# Reshaping a nanobody against a bacterial phosphoesterase

The surface this nanobody covers on its target, a bacterial phosphoesterase, consists of a short helix and the loops around it. The helix presents several hydrophobic side chains and a glutamate, while the loops offer histidines, asparagines, a tyrosine and a proline. All structures and binding outcomes here are computed predictions, not measurements.

Target sequence: MKIAIISDTQDNLINTQRALEIINQSGAEAIIHCGDLCSPWILKELTSKFAGPIHLTFGNNDAEEFLFMEWTKTEGQNAKFYKPMGELELGGKKIAFTHYSVFGEGLAATQKYDLVIYGHNHLKSEQLVGQTLLINPGSLCGIGQPASFAIYDSENNQVTFESI

Starting nanobody: QVQLQESGGGLVQPGGSLRLSCIASGRTSSLVGVGWFRQVPGKERTFVSGIDLDNGSTYYVNSVKGRFTISRDRAKNTVYLQMNSLKPEDTAVYYCAADDDTGLEFYWGQGTQVTVSS

Backbone model:
């Protein structure tokens, strides 16, 4: 099962659209978003251009929670927000996702998960913590670093980073 | 721009309790998450517990769950680690660490020694 992993879109609609083209061509069956969307326009684009489930957590710059929840109840029913963090089982893998790096490190240290994902610092990263893969997809906003995201393949437990 | 200072460490007998404090100073409104880590000489720092400063969510490693409690006092810019039922394997230097709202700065305190021995 391929899962697209994005974070920190921060209203960069153009980069989000470019990422969605690659995601849809990849055969990804789900999207995980680790927060900092930050506007309803990003959520609307994700839900309208990706047919599969979209799993999101909140970042420190997400201020439009009521508008997000209203959208998920109406036209964006393929999106779900998780608070205080996301926990999923996809493709037989236990996955946790959060926004801040201190909590990503903490979740990985528990050894409860195959994959832990975080965002926030916009720096793509991949490391192995015990048997847990700990990753940051980078940001789609492209501020400070070139825009990037990741695709996780649960069948081989591998992450591929994609540049925009 | 943020400084963290731990206090409350010391020598305690097995089964005893200590309360660690992590006091933040400087631009503290920029902090979004705080974690406690510990280090035994010759080993790497390991995560112990964390708290999200916005929503209050808490995180614990299994070895301390039910014995340690992380909490905060927002008015005092202080995060606490209440450590109960202490064991000799809890002996370490304890550090607090914090993420700021940019994600580019990660702050560490200087550490406080906890020693559990008879």

Residues are numbered sequentially along each chain, without an antibody numbering scheme. Each step makes replacements in the template, meaning the best nanobody so far, and is compared with it.

## Step 1: Gly35Lys/Asp101Glu

The nanobody's Gly35, in CDR1, grazes target Val102, and its Asp101, in CDR3, makes a backbone hydrogen bond to target Asn60. Together, the replacements are predicted to diminish binding. The variant cannot be placed reliably on the target, so its contacts offer no explanation. The starting design remains the template.

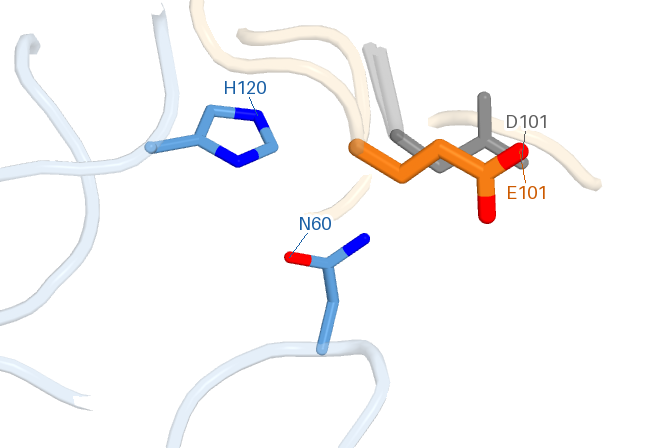
Asp101Glu near target Asn60 and His120, with the variant laid onto the earlier design's pose, the old side chain gray, the new one orange and target residues blue. Dashes in these pictures mark polar contacts in a single prediction; the text follows the consensus of the predictions, so the two can differ.

## Step 2: Asp101Glu

Here the CDR3 aspartate whose backbone bonds to target Asn60 is lengthened on its own. Predicted binding is essentially unchanged, and the template stays. Glu101 directs its backbone hydrogen bond to target His120 instead, and framework Phe37 gains contact with target Gly106. Either acid appears acceptable, which points to Gly35Lys as the likely problem in step 1.

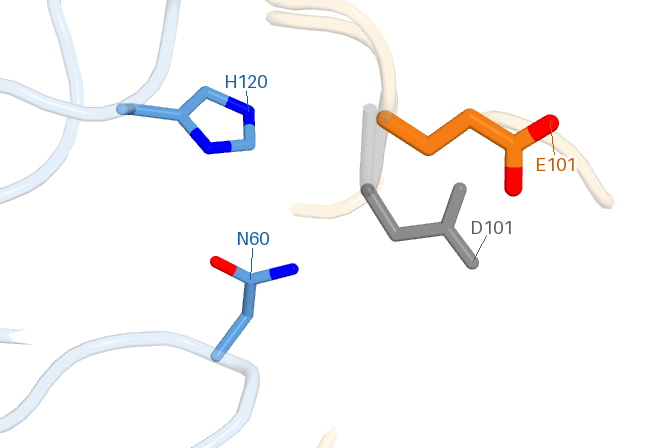
Asp101Glu beside target Asn60 and His120.

## Step 3: Gly103Tyr/Phe106Arg

In CDR3, Gly103 makes a backbone hydrogen bond to target His120, and Phe106 rests against target Val102. This pair is predicted to boost binding greatly, and it becomes the template.

Arg106 forms a salt bridge with target Glu105, while Tyr103 only brushes target His120. The nanobody also shifts. Its Phe37 moves from target Val102 to Glu105, which its Phe47 now contacts too. Its Tyr59 trades target Phe103 for Gly106, and its Ser57 leaves target Pro84. Pairing the helix's negative charge is a plausible source of the gain, though the two replacements cannot be separated here.

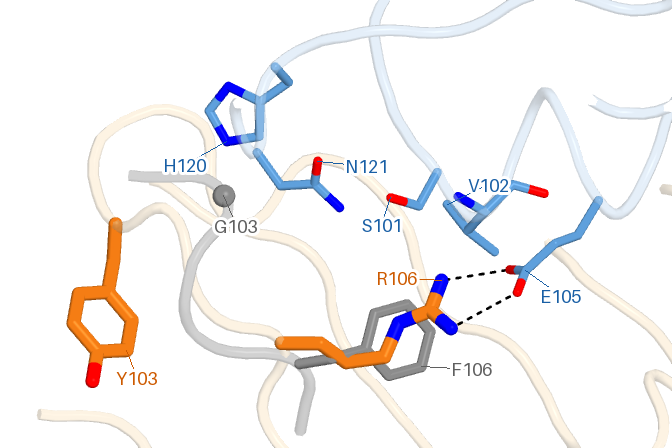
Phe106Arg and Gly103Tyr with target Ser101, Val102, Glu105, His120 and Asn121.

## Step 4: Val32Tyr/Leu104Ile

Val32 in CDR1 lies against target Tyr100, and Leu104 in CDR3 nestles among target His120, Asn121 and His122. The combination is predicted to diminish binding sharply and is dropped. No dependable pose emerges. Tyrosine may be too large, or isoleucine's branch near the backbone may fit poorly, but either could be responsible.

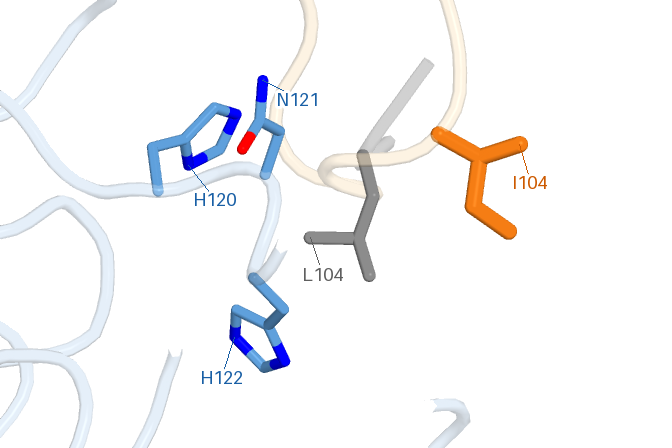
Leu104Ile beside target His120, Asn121 and His122.

## Step 5: Tyr59Phe

Tyr59 in CDR2 covers target Gly106 and Leu107 on the helix. Removing its hydroxyl is predicted to diminish binding severely, so the tyrosine stays. Phe59 touches the same residues, and the nanobody's Asp99 and Arg106 even gain hydrogen bonds to target Ser101. The hydroxyl seems to matter, but these contacts do not show why.

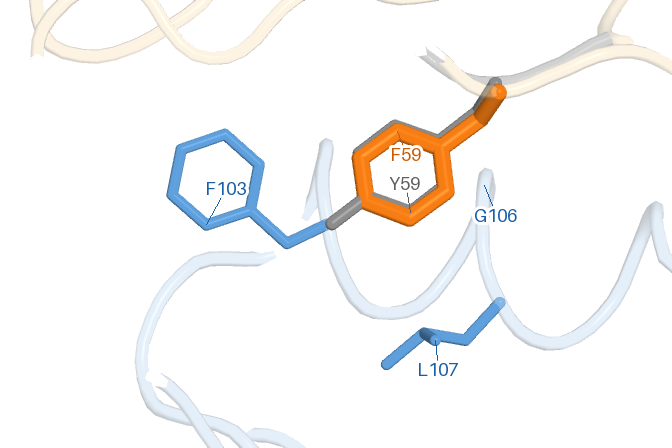
Tyr59Phe with target Phe103, Gly106 and Leu107.

## Step 6: Asp52Asn

Asp52 in CDR2 sits against the ring of target Phe103. Swapping the acid for its amide is predicted to boost binding, and Asn52 joins the template. The contact with target Phe103 is the same as before. A likely explanation is that a neutral side chain costs less to shield from water beside a hydrophobic ring than a charged one of similar shape.

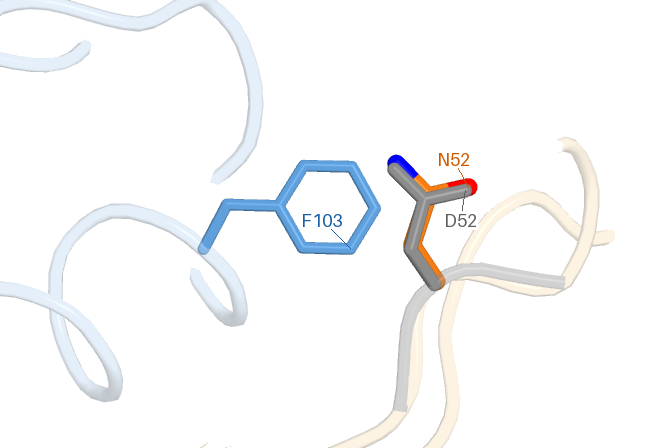
Asp52Asn next to target Phe103.

## Step 7: Arg106Met

Arg106 in CDR3 holds the salt bridge to target Glu105. Methionine, also long and flexible but uncharged, is predicted to diminish binding greatly, and the arginine is kept.

Met106 settles against target Val102, as the original phenylalanine did. The nanobody's Asp99 gains contact with target Tyr100 and hydrogen bonds to target Ser101, without making up the loss. This single replacement suggests that the charge pair is worth more than hydrophobic contact here.

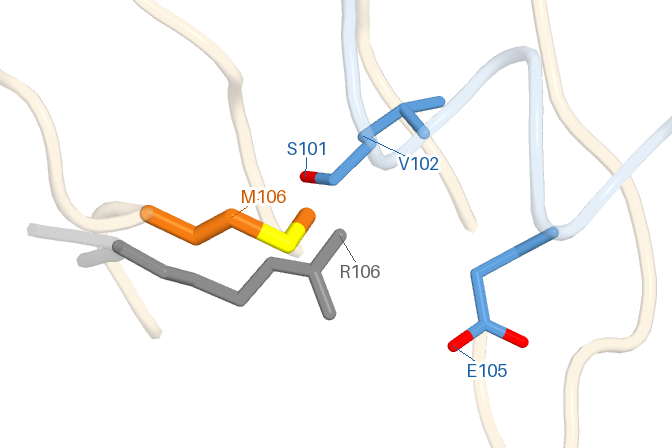
Arg106Met with target Ser101, Val102 and Glu105.

## Step 8: Asn55Phe/Asp99Val

Asn55 in CDR2 skims target Pro84. Asp99 in CDR3 touches target Val102 and hydrogen bonds to its backbone. Making both hydrophobic is predicted to diminish binding, and neither replacement is retained.

Phe55 reaches target Lys83 and Pro84, and Val99 contacts target Tyr100 and Val102, but the hydrogen bond is gone. Backbone amides at the start of a helix are natural partners for aspartate, so that loss may outweigh the added packing.

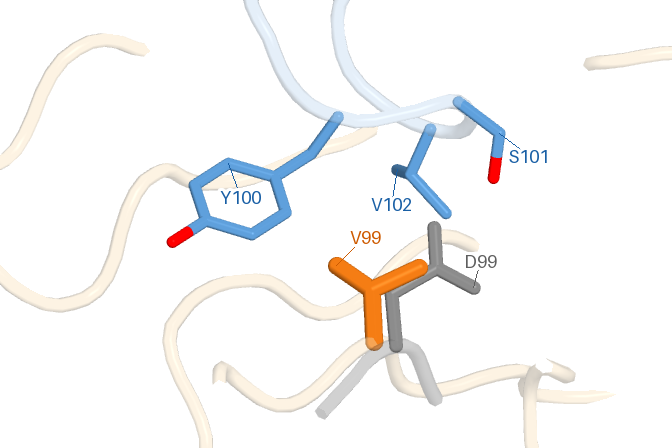
Asp99Val with target Tyr100, Ser101 and Val102.

## Step 9: Asn55Tyr

The nanobody's Asn55, in light contact with target Pro84, now receives an aromatic ring alone. Predicted binding holds about level, and the template is unchanged. Tyr55 makes fuller contact with the proline to no evident benefit. Since a ring is tolerated here, Asp99Val looks the likelier cause of the loss in step 8, although tyrosine is an imperfect stand-in for phenylalanine.

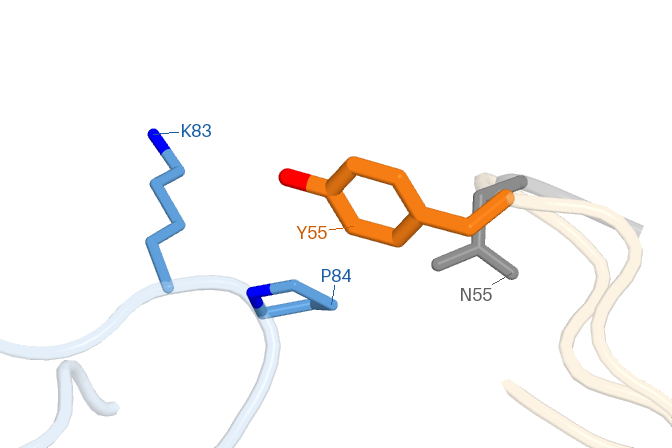
Asn55Tyr near target Lys83 and Pro84.

## Step 10: Gly35Asp

Gly35 in CDR1 lies just within reach of target Val102. An aspartate here is predicted to diminish binding steeply and is set aside. Asp35 presses on the valine and brings its negative charge close to target Glu105, while the nanobody's Asp99 gains a hydrogen bond to target Ser101. Repulsion probably contributes, but the lysine variant in step 1 also fared poorly. Limited room, or the cost of burying either charge, would fit both results.

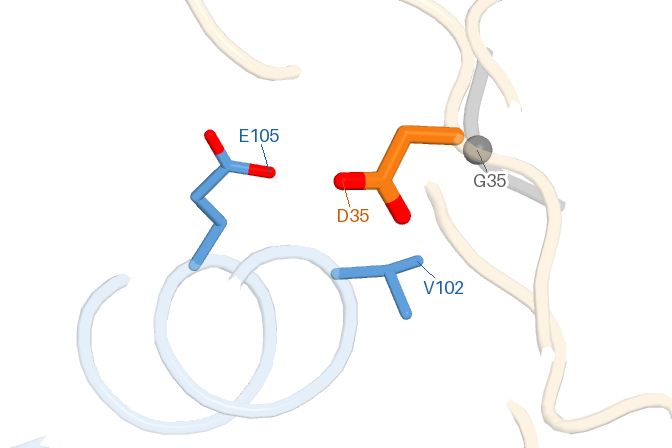
Gly35Asp with target Val102 and Glu105.

## Step 11: Ile51Phe/Asp99Pro

Ile51 in CDR2 has a glancing contact with target Phe103, while Asp99 in CDR3 bonds to the backbone of target Val102. These replacements are predicted to diminish binding heavily, leaving the template as it is. The variant's position on the target is uncertain. Proline cannot supply aspartate's hydrogen bond and constrains the loop, but the bulkier Phe51 could also be at fault.

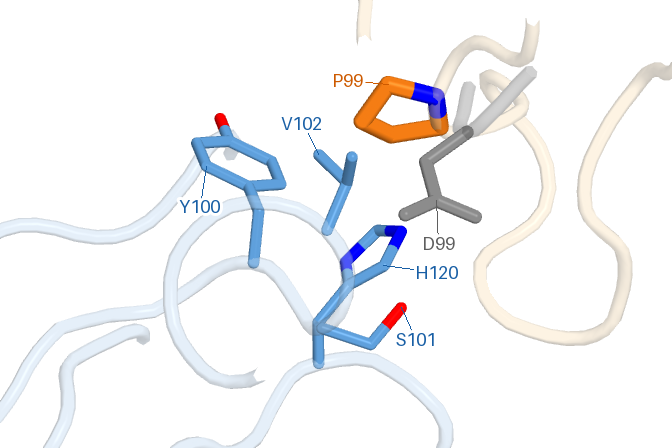
Asp99Pro with target Tyr100, Ser101, Val102 and His120.

## Step 12: Val32Trp/Asp100Leu

The nanobody's Val32 contacts target Tyr100, and its Asp100, in CDR3, makes a backbone hydrogen bond to target His120. The pair is predicted to diminish binding by a wide margin and is not carried forward. No convincing complex is modelled. Tryptophan might crowd the target's tyrosine, or leucine might alter the loop that presents the hydrogen bond.

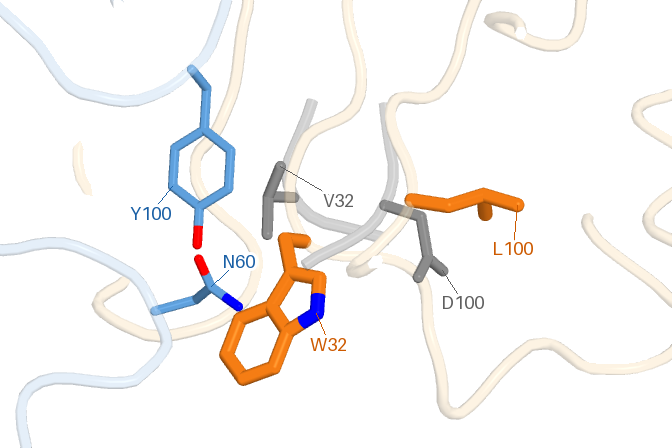
Val32Trp and Asp100Leu with target Asn60 and Tyr100.

## Step 13: Val34Ser

Val34 in CDR1 makes only marginal contact with target Val102. Serine is predicted to diminish binding, so valine remains. Ser34 keeps the same faint contact, and the interface does not explain the difference. Valine may help support CDR1 from within the nanobody.

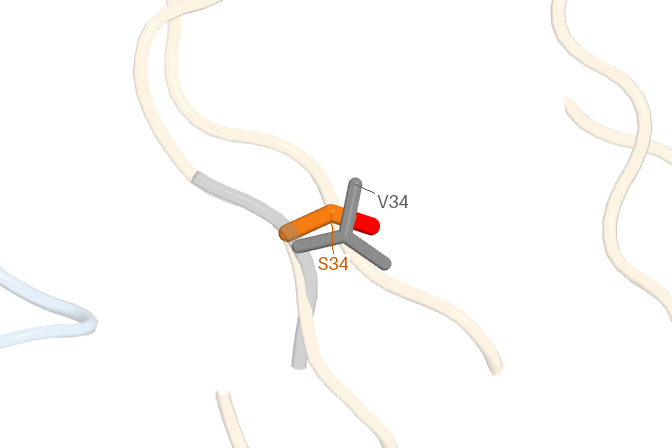
Val34Ser, with no target residue close enough to be drawn.

## Step 14: Tyr103His

Tyr103 in CDR3 lightly brushes target His120. With histidine in its place, predicted binding is much the same, and the template keeps tyrosine. His103 makes a backbone hydrogen bond to target His120, as the original glycine did. Tyrosine itself therefore seems dispensable, consistent with Arg106 supplying much of the gain in step 3.

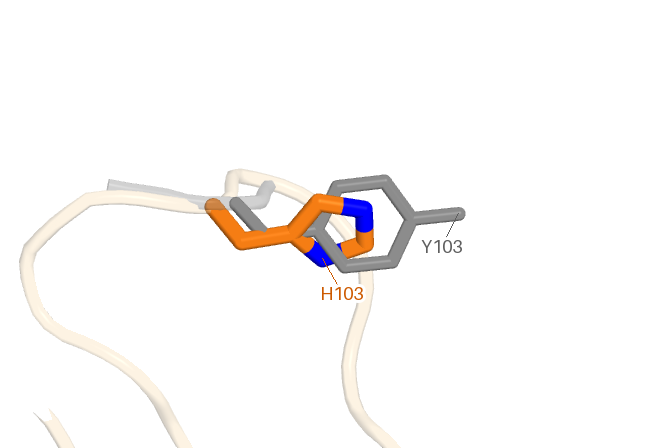
Tyr103His, with no target residue near enough to be drawn.

## Step 15: Val32Ile/Asn52Tyr

The nanobody's Val32 and Asn52 lie against target Tyr100 and Phe103, respectively. Enlarging both is predicted to diminish binding drastically, and both replacements are discarded. The modelled pose is too uncertain to interpret. Space beside the target's rings may be tight, though the pair does not reveal at which position.

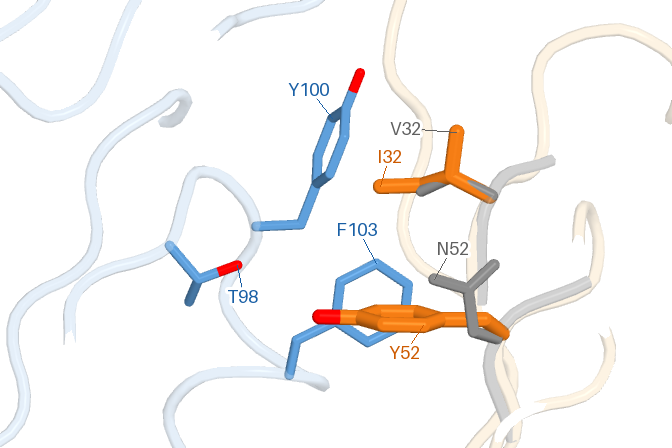
Asn52Tyr and Val32Ile near target Thr98, Tyr100 and Phe103, with the variant laid onto the earlier design's pose.

## Step 16: Asn52Phe/Leu104Ile

Asn52 in CDR2 meets target Phe103, and Leu104 in CDR3 contacts target His120, Asn121 and His122. This combination is predicted to diminish binding greatly, so the template stands. Again there is no trustworthy pose. A ring at nanobody position 52 and isoleucine at 104 have each appeared in another poor variant, but neither is tested alone.

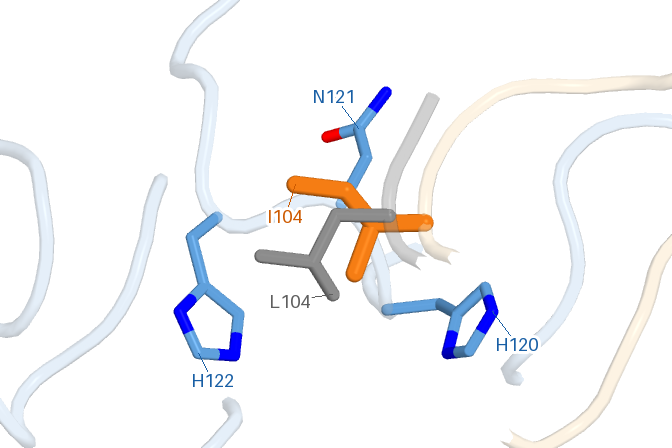
Leu104Ile among target His120, Asn121 and His122.

## Step 17: Ile51Asp/Leu104Lys

The nanobody's Ile51 grazes target Phe103, and its Leu104 lies along the target loop from His120 to His122. Introducing charges at both positions is predicted to diminish binding sharply, and neither is kept.

Asp51 still only grazes the ring, while Lys104 contacts both target histidines but loses Asn121. New hydrogen bonds, from nanobody Asp99 and Arg106 to target Ser101 and from nanobody Asp101 to target Asn60, do not compensate. Either charge may be costly in a place that suits a hydrophobic side chain.

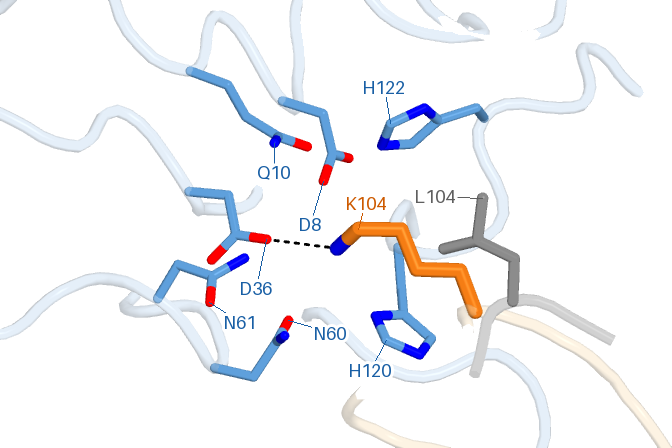
Leu104Lys with target Asp8, Gln10, Asp36, Asn60, Asn61, His120 and His122.

## The resulting nanobody

The best design is the template from step 6, carrying Asp52Asn/Gly103Tyr/Phe106Arg. Its interface is modelled with confidence, and it is predicted to bind far better than the starting nanobody.

Final sequence: QVQLQESGGGLVQPGGSLRLSCIASGRTSSLVGVGWFRQVPGKERTFVSGINLDNGSTYYVNSVKGRFTISRDRAKNTVYLQMNSLKPEDTAVYYCAADDDTYLERYWGQGTQVTVSS

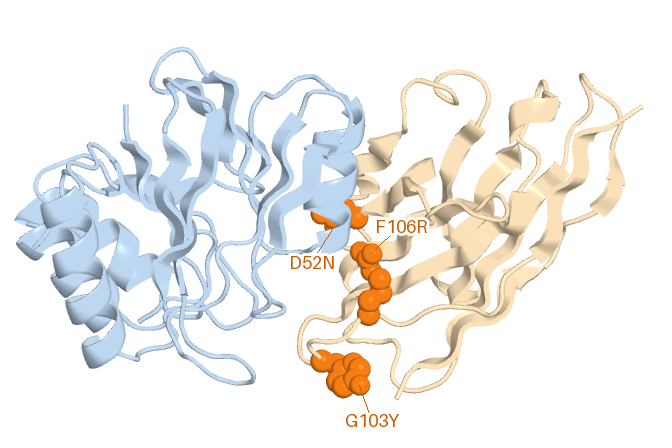
The whole final complex, with the target pale blue, the nanobody pale orange and side chains that differ from the start as orange spheres.

## What this target wants from a binder

Along the target's helix, the predictions favor a positive partner for Glu105, supplied by nanobody Arg106 with framework Phe37 and Phe47 alongside. They favor neutral asparagine over aspartate at nanobody position 52, against target Phe103, and tyrosine over phenylalanine at position 59, over target Gly106 and Leu107.

The rest of the modelled interface relies on nanobody Asp99 bonding to the backbone of target Val102, Val32 meeting target Tyr100, and Leu104 fitting against target His120 through His122. These appear worth preserving, although they were only replaced in pairs. The backbones of nanobody Asp100 and Asp101 add hydrogen bonds to target His120 and Asn60. There is some freedom at nanobody positions 55, 101 and 103, which accept tyrosine, glutamate and histidine, respectively.

The predictions disfavor a charge in place of the nanobody's Gly35, serine at 34 and the loss of the positive charge at 106. More tentatively, they argue against extra bulk at 32 and 52 and against replacing Ile51 or Leu104. Additional contacts alone do not ensure better predicted binding, since several variants gain hydrogen bonds to target Ser101 and still fare much worse.